The target is the tetracenomycin polyketide synthesis protein TcmI from Thermomonosporaceae: MSRTLIVAKMDRDNADEVKRIFAESDNSELPHLLGVRERRLYRFHDLYFHSIESDESLAAPLAEVRENPLWIDINSRLSGLISAYDPQTWRSPRDAMAEEFYLWRPSR

The starting binder is a 113-residue nanobody, numbered sequentially along its chain: QVQLVESGGGLVQPGRSLRLSCAASGYIGSNPNMAWYRQAPGKQRELVASINRPGKKDYADSVKGRFTISRDNGKNTVYLQMNSLKPEDTAVYYCNVLFGWYWGQGTQVTVSS

Computed backbone of the complex, before any changes:
Amino acid sequence: MSRTLIVAKMDRDNADEVKRIFAESDNSELPHLLGVRERRLYRFHDLYFHSIESDESLAAPLAEVRENPLWIDINSRLSGLISAYDPQTWRSPRDAMAEEFYLWRPSR
Amino acid sequence: QVQLVESGGGLVQPGRSLRLSCAASGYIGSNPNMAWYRQAPGKQRELVASINRPGKKDYADSVKGRFTISRDNGKNTVYLQMNSLKPEDTAVYYCNVLFGWYWGQGTQVTVSS
Repeated sequence: MSRTLIVAKMDRDNADEVKRIFAESDNSELPHLLGVRERRLYRFHDLYFHSIESDESLAAPLAEVRENPLWIDINSRLSGLISAYDPQTWRSPRDAMAEEFYLWRPSR
Repeated sequence: QVQLVESGGGLVQPGRSLRLSCAASGYIGSNPNMAWYRQAPGKQRELVASINRPGKKDYADSVKGRFTISRDNGKNTVYLQMNSLKPEDTAVYYCNVLFGWYWGQGTQVTVSS
């Protein structure tokens, strides 16, 4: 089980359209191809947070769907609604992934 | 299959202008984010300019006022107009779409007297 947190910029007014785009994409085979088990989208001022729980790291599944129209389409539809948090440091999609620096769980 | 082909690079004297073009073929969706990056020898690739779906443009501080990014709405083509070129603009310029998912092979720009 793996968790990925994506951080970006989003105009607050874009949240409903972003939700609709993900709802449509999540009704396709794409989440299955990526091994996604849970998706959560958060808005805070002009910030966008996207938490993904998946079976494994997304790295290999993402490489496999690189030319898949479903993947290209959702990324194209989002690109006008979501933008890099810091364009000057953005060189690849990994630069939107937050670094986990602390994890706690009950001993159970 | 997505392919990006840059053109318009070359050798020019300081103070001159160049216009770069990048044509995308294959499916990239409608109106994706498009950008220009550059990489000088021994340096990391850096953002030069980007343009998103609504048309918002972002520029590196080092090129503001000299470079202009634009897009042809119907042709999946992005342009970079580079005015007042300086030797420090010497680099390979790369086209990018969809936030770094797809890259061109690059075009060389050399600014030298």

The site on TcmI spans a largely helical stretch from Leu62 to Gly80, then a mostly looped region running through Trp90 to Pro93. The nanobody meets it with its three CDR loops and some framework residues. All structures and binding effects here are computed, and none has been tested experimentally. Each candidate is compared with the baseline, the best design so far.

## Candidate 1: Gly29 and Asn33

In CDR1, Gly29 goes to Trp and Asn33 to Ala. The glycine grazes the target's Ile72 and Ser76, while the asparagine makes a backbone hydrogen bond with its Ser79. According to the prediction, this variant binds worse than the baseline. No reliable pose emerges. Tryptophan may crowd the helix, but either mutation could be responsible.

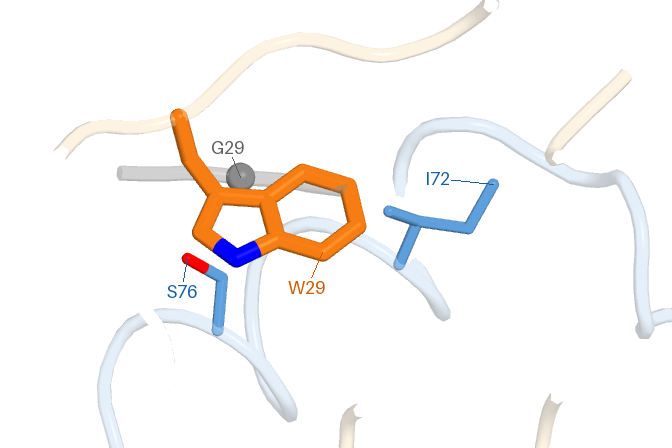
Gly29 to Trp, with the old side chain in gray, the new in orange, and target residues Ile72 and Ser76 in blue. Here and below, any dashes link polar atoms that lie close in one sampled model; the text follows the consensus of the predictions, so the two can differ.

## Candidate 2: Asn31

Asn31 to Thr changes a CDR1 residue that brushes the target's Ser76 and Ser79. The predicted effect on binding is about neutral. Threonine makes the same glancing contacts, so either small polar side chain seems to serve.

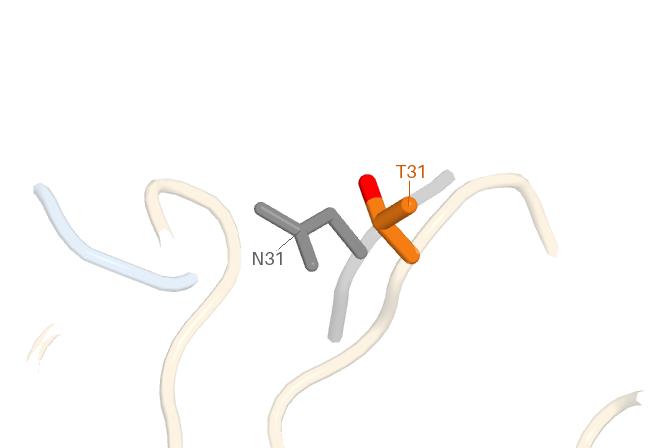
Asn31 to Thr, with no target residue close enough to show.

## Candidate 3: Gly100

Gly100 to Tyr adds a ring in CDR3, where glycine lightly touches the target's Trp90, Arg91 and Pro93. This probably leaves the nanobody binding less tightly. The pose becomes uncertain, perhaps because the ring has no room.

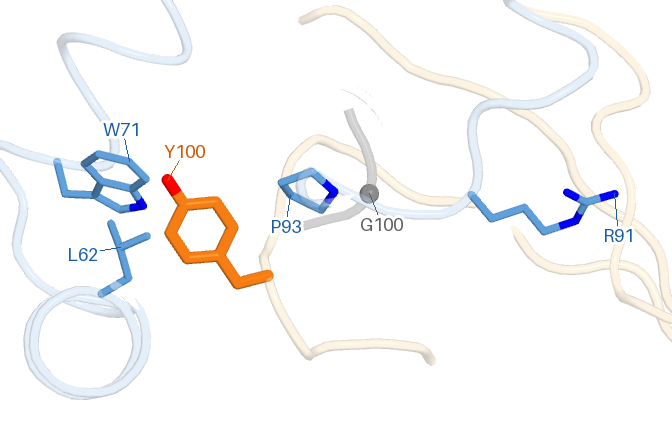
Gly100 to Tyr, overlaid on the earlier pose beside target residues Leu62, Trp71, Arg91 and Pro93.

## Candidate 4: Asn52 and Leu98

Asn52 to Tyr in CDR2 comes with Leu98 to Ile in CDR3. The asparagine skims the target's Ser79, and the leucine rests against its Asn75 and Ser76. The pair is predicted to bind better and becomes the baseline.

Tyr52 reaches the target's Ser83, and Ile98 keeps leucine's partners. The binder's Asn33 and Phe99 also gain packing against Ser79 and Ile82, respectively. Broader contact may explain the gain, though neither mutation can be credited alone.

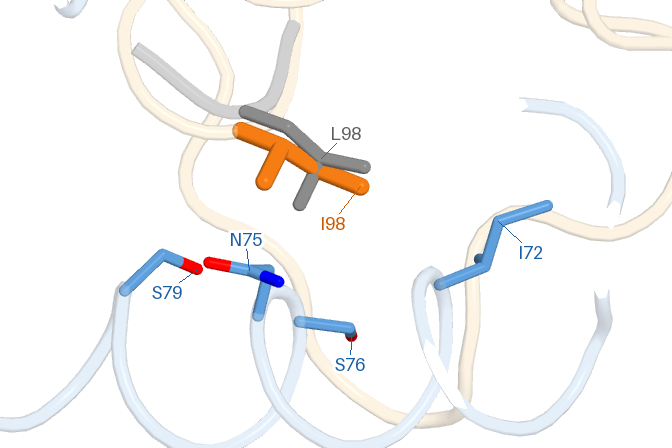
Leu98 to Ile beside target residues Ile72, Asn75, Ser76 and Ser79.

## Candidate 5: Tyr27

Tyr27 to Arg replaces a CDR1 ring that lies against the target's Pro69, Ile72 and Asp73 and hydrogen-bonds to that aspartate. The computed effect is unfavorable, with no dependable pose. Arginine could in principle pair with Asp73, but likely substitutes poorly for a ring on the nonpolar proline and isoleucine.

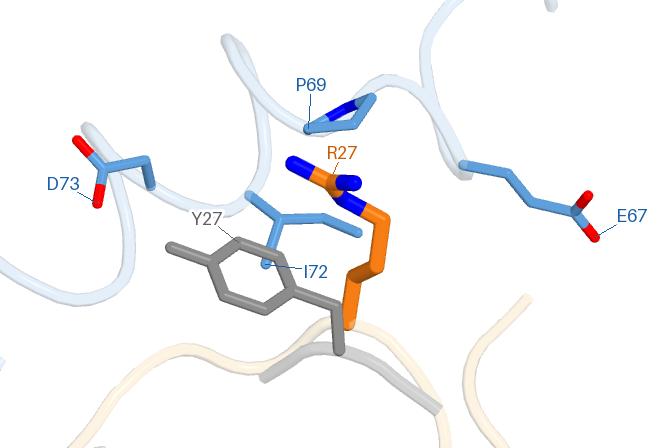
Tyr27 to Arg, overlaid on the earlier pose beside target residues Glu67, Pro69, Ile72 and Asp73.

## Candidate 6: Tyr52 and Phe99

Tyr52 goes to Ile and Phe99 to Leu. The tyrosine sits against the target's Ser83. The phenylalanine covers its Ser79, Ile82, Ser83 and Trp90, with a backbone hydrogen bond to Trp90. Together the mutations probably tighten binding, and both carry forward.

Ile52 now meets the target's Gly80, while Leu99 retains the Ser79 packing and the hydrogen bond. Smaller aliphatic groups may fit more comfortably, but the contacts alone don't explain the improvement.

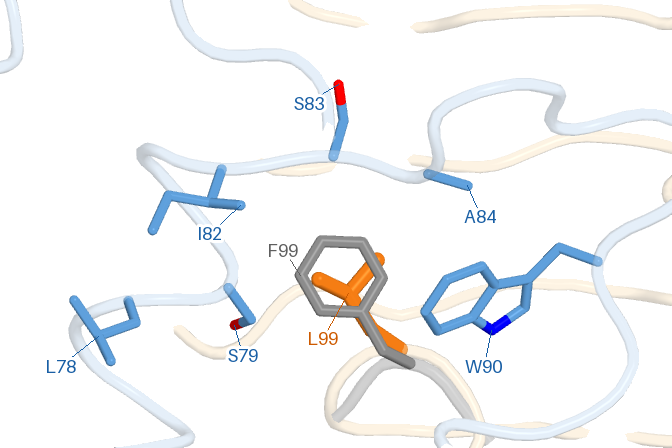
Phe99 to Leu among target residues Leu78, Ser79, Ile82, Ser83, Ala84 and Trp90.

## Candidate 7: Tyr102

Tyr102 to Pro alters a CDR3 residue that leans on the target's Arg66 and hydrogen-bonds to its backbone. According to the prediction, binding is far worse, and the pose is unresolved. Proline lacks the aromatic ring and hydroxyl, and may also distort the loop.

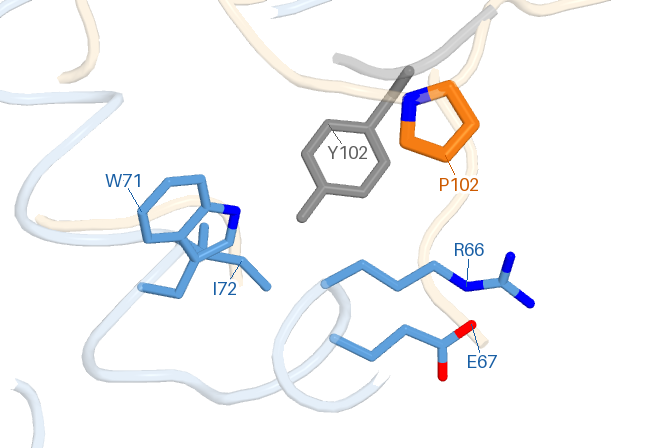
Tyr102 to Pro near target residues Arg66, Glu67, Trp71 and Ile72.

## Candidate 8: Gly100

Gly100 to Tyr returns on the current baseline, where glycine just reaches the target's Trp90 and Pro93. The predicted effect is strongly unfavorable. Again there is no trustworthy pose, suggesting that the intervening mutations have made no room for a ring.

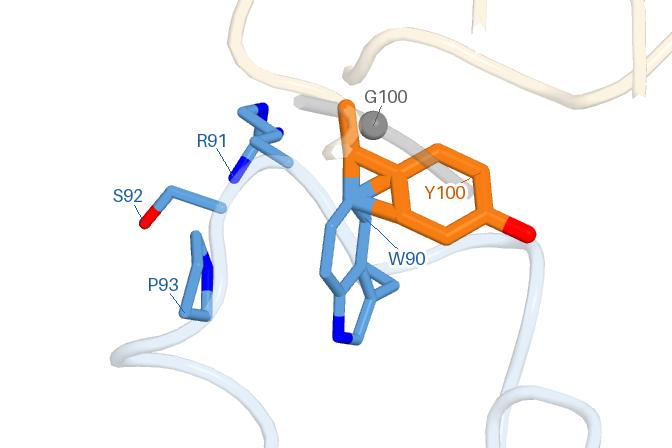
Gly100 to Tyr beside target residues Trp90, Arg91, Ser92 and Pro93.

## Candidate 9: Ile98

Ile98 to Met removes a branch from the side chain facing the target's Asn75 and Ser76. This probably leaves the nanobody binding more tightly, and Met98 joins the baseline.

Methionine keeps both partners. The binder's Leu99 gains packing on Trp90, and its Trp101 on Leu62 and Asn75, although its Ile28 loses a backbone hydrogen bond to Ser76. A flexible, unbranched chain may let CDR3 settle more snugly.

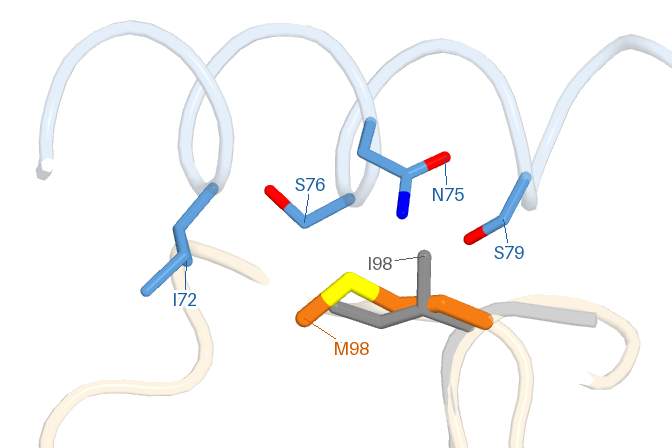
Ile98 to Met beside target residues Ile72, Asn75, Ser76 and Ser79.

## Candidate 10: Lys57

Lys57 to Ile removes a charge from a CDR2 position with no lasting target contact. The variant is predicted to bind much like the baseline. Isoleucine also stays clear of the target, which likely explains the indifference.

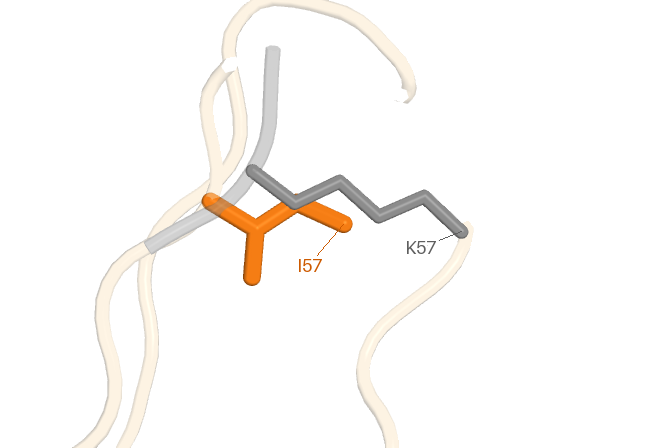
Lys57 to Ile, with no target residue near enough to draw.

## Candidate 11: Gly55

Gly55 to Asp adds a charge at another CDR2 position off the interface. The computed effect is essentially neutral. Aspartate finds no steady partner, and the baseline stands.

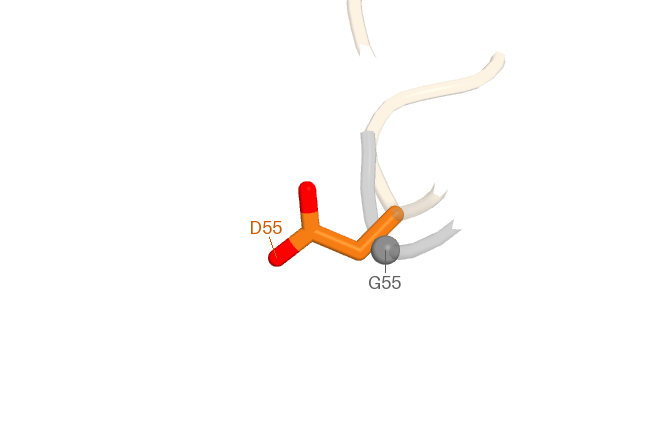
Gly55 to Asp, with no target residue in drawing range.

## Candidate 12: Met34

Met34 to Ser shrinks a CDR1 residue that makes no consistent target contact. Binding probably becomes much weaker. Serine makes none either, and the binder's Ile28 and Asn33 even gain hydrogen bonds to the target, so contacts don't account for the loss. This methionine usually points into a nanobody's core, where it may support the loop.

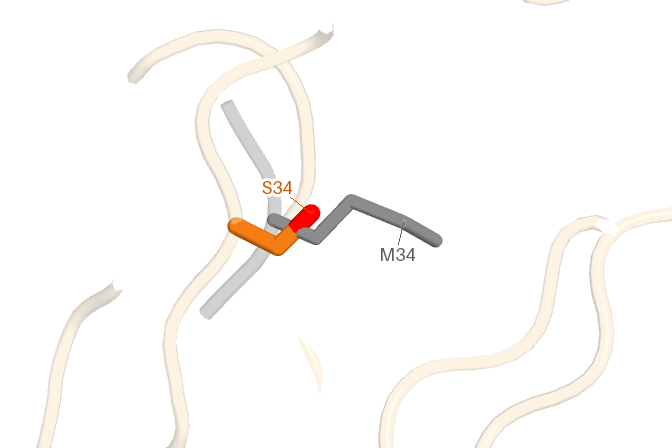
Met34 to Ser, with no target residue close enough to appear.

## Candidate 13: Tyr27 and Gly100

Tyr27 to Ile accompanies Gly100 to Tyr. Tyr27 covers the target's Pro69, Ile72 and Asp73 and hydrogen-bonds to the last, while Gly100 skirts its Trp90 through Pro93. According to the prediction, this variant binds far worse.

The pose shifts, leaving Ile27 grazing the target's Ser76 and Tyr100 grazing its Trp90. Despite new contacts elsewhere, the binder's Val2 loses its backbone hydrogen bond to Glu67, and its Ile52 leaves Gly80. Both mutations may contribute.

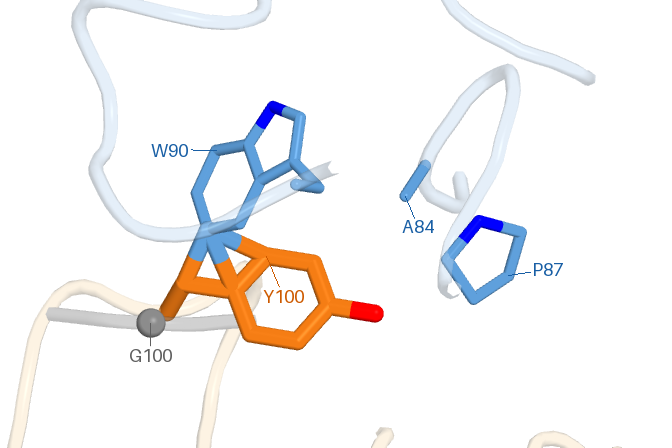
Gly100 to Tyr near target residues Ala84, Pro87 and Trp90.

## Candidate 14: Ile28

Ile28 to Thr makes a CDR1 residue polar where it brushes the target's Ile72 and Ser76. The predicted effect is about neutral. Thr28 has no steady contact, and the binder's Tyr27 loses its hold on Pro69, Ile72 and Asp73. New contacts may compensate, including the binder's Val2 on Ile72 and its Asp58 on Pro87.

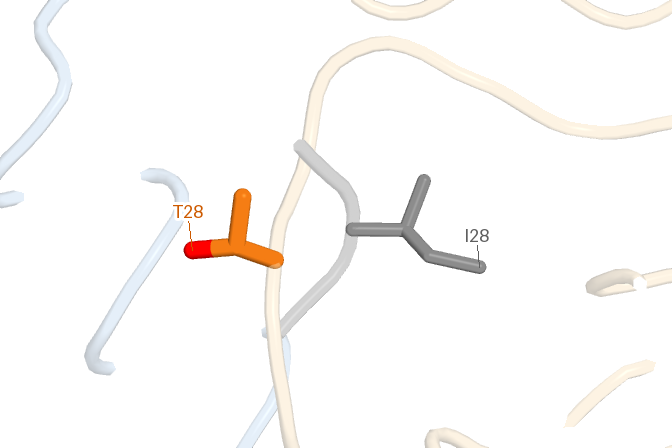
Ile28 to Thr, with the old binder overlaid on the new pose and no target residue close enough to show.

## Candidate 15: Ile52

Ile52 to Val trims one carbon from the side chain resting on the target's Gly80. This probably tightens binding, and Val52 enters the baseline. The same contact persists, so the reason is unclear, though a shorter group may sit more easily against the helix backbone.

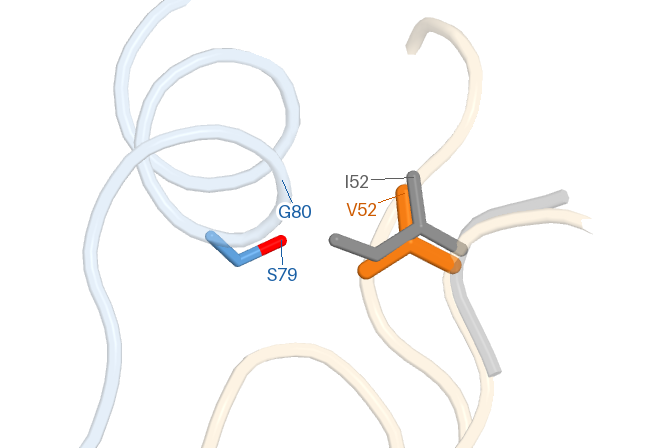
Ile52 to Val beside target residues Ser79 and Gly80.

## Candidate 16: Gly100

Gly100 to Asn puts a modest polar side chain where glycine skims the target's Arg91, Ser92 and Pro93. The variant is predicted to bind far worse.

Asparagine makes only glancing contacts. The binder's Trp103 gains a hold on Arg91, but its Gln44 loses packing there and its Val2 loses the bond to Glu67. Taken with the tyrosine results, this suggests a need for glycine's tiny size or backbone freedom.

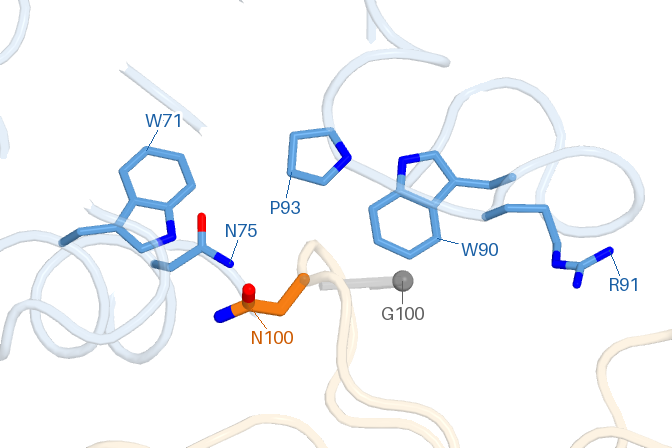
Gly100 to Asn among target residues Trp71, Asn75, Trp90, Arg91 and Pro93.

## Candidate 17: Ile28 and Leu99

Ile28 goes to Tyr and Leu99 to Met. The isoleucine lightly touches the target's Ile72 and Ser76. The leucine packs against its Ser79 and Trp90, with a backbone hydrogen bond to Trp90. The computed effect is strongly unfavorable.

Tyr28 forms a backbone hydrogen bond with the target's Ser76, and Met99 keeps Trp90 while trading Ser79 for Ser83 and Ala84. The binder's Tyr27 loses Pro69 and Asp73, but a similar loss was tolerated in candidate 14, so the cause remains uncertain.

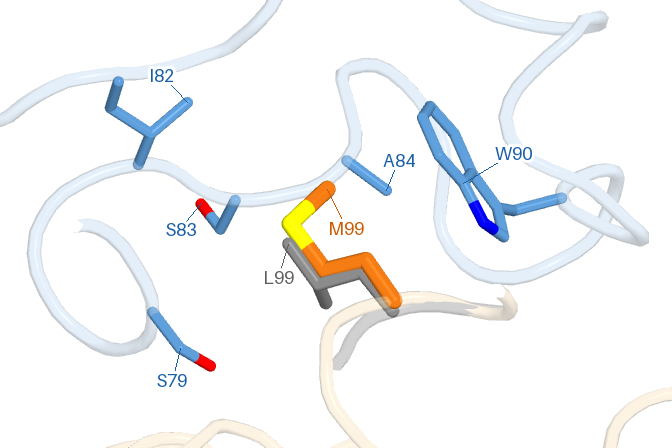
Leu99 to Met among target residues Ser79, Ile82, Ser83, Ala84 and Trp90.

## What TcmI wants from a binder

The best design is candidate 15, which differs from the start by Asn52 to Val, Leu98 to Met and Phe99 to Leu. It has a confidently modeled interface and far better predicted binding.

Its sequence is: QVQLVESGGGLVQPGRSLRLSCAASGYIGSNPNMAWYRQAPGKQRELVASIVRPGKKDYADSVKGRFTISRDNGKNTVYLQMNSLKPEDTAVYYCNVMLGWYWGQGTQVTVSS

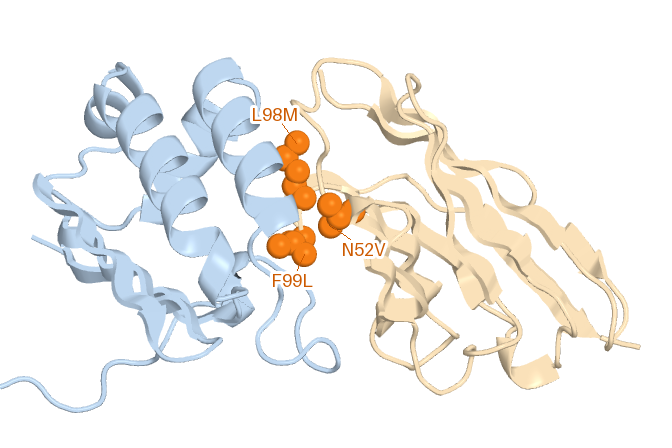
The final complex, with the target in pale blue, the binder in pale orange and the changed side chains as orange spheres.

The predictions favor an interface centered on CDR3, with flexible Met98 on the target's Asn75 and Ser76, and aliphatic Leu99 on its Ser79 and Trp90. The binder's Trp101, never varied, spans Leu62, Trp71, Asn75 and Pro93, and its aromatic Tyr102 holds Arg66. On the flanks, they favor the binder's Tyr27 over Pro69, Ile72 and Asp73, and a compact valine at position 52 against Gly80. Framework hydrogen bonds to the target's Glu67, Trp90 and Arg91 complete the site.

Binder positions 31, 55 and 57 tolerate the mutations tried, as does 28 with threonine. The predictions argue against arginine at 27, proline at 102 and serine in place of Met34, and most consistently against replacing Gly100.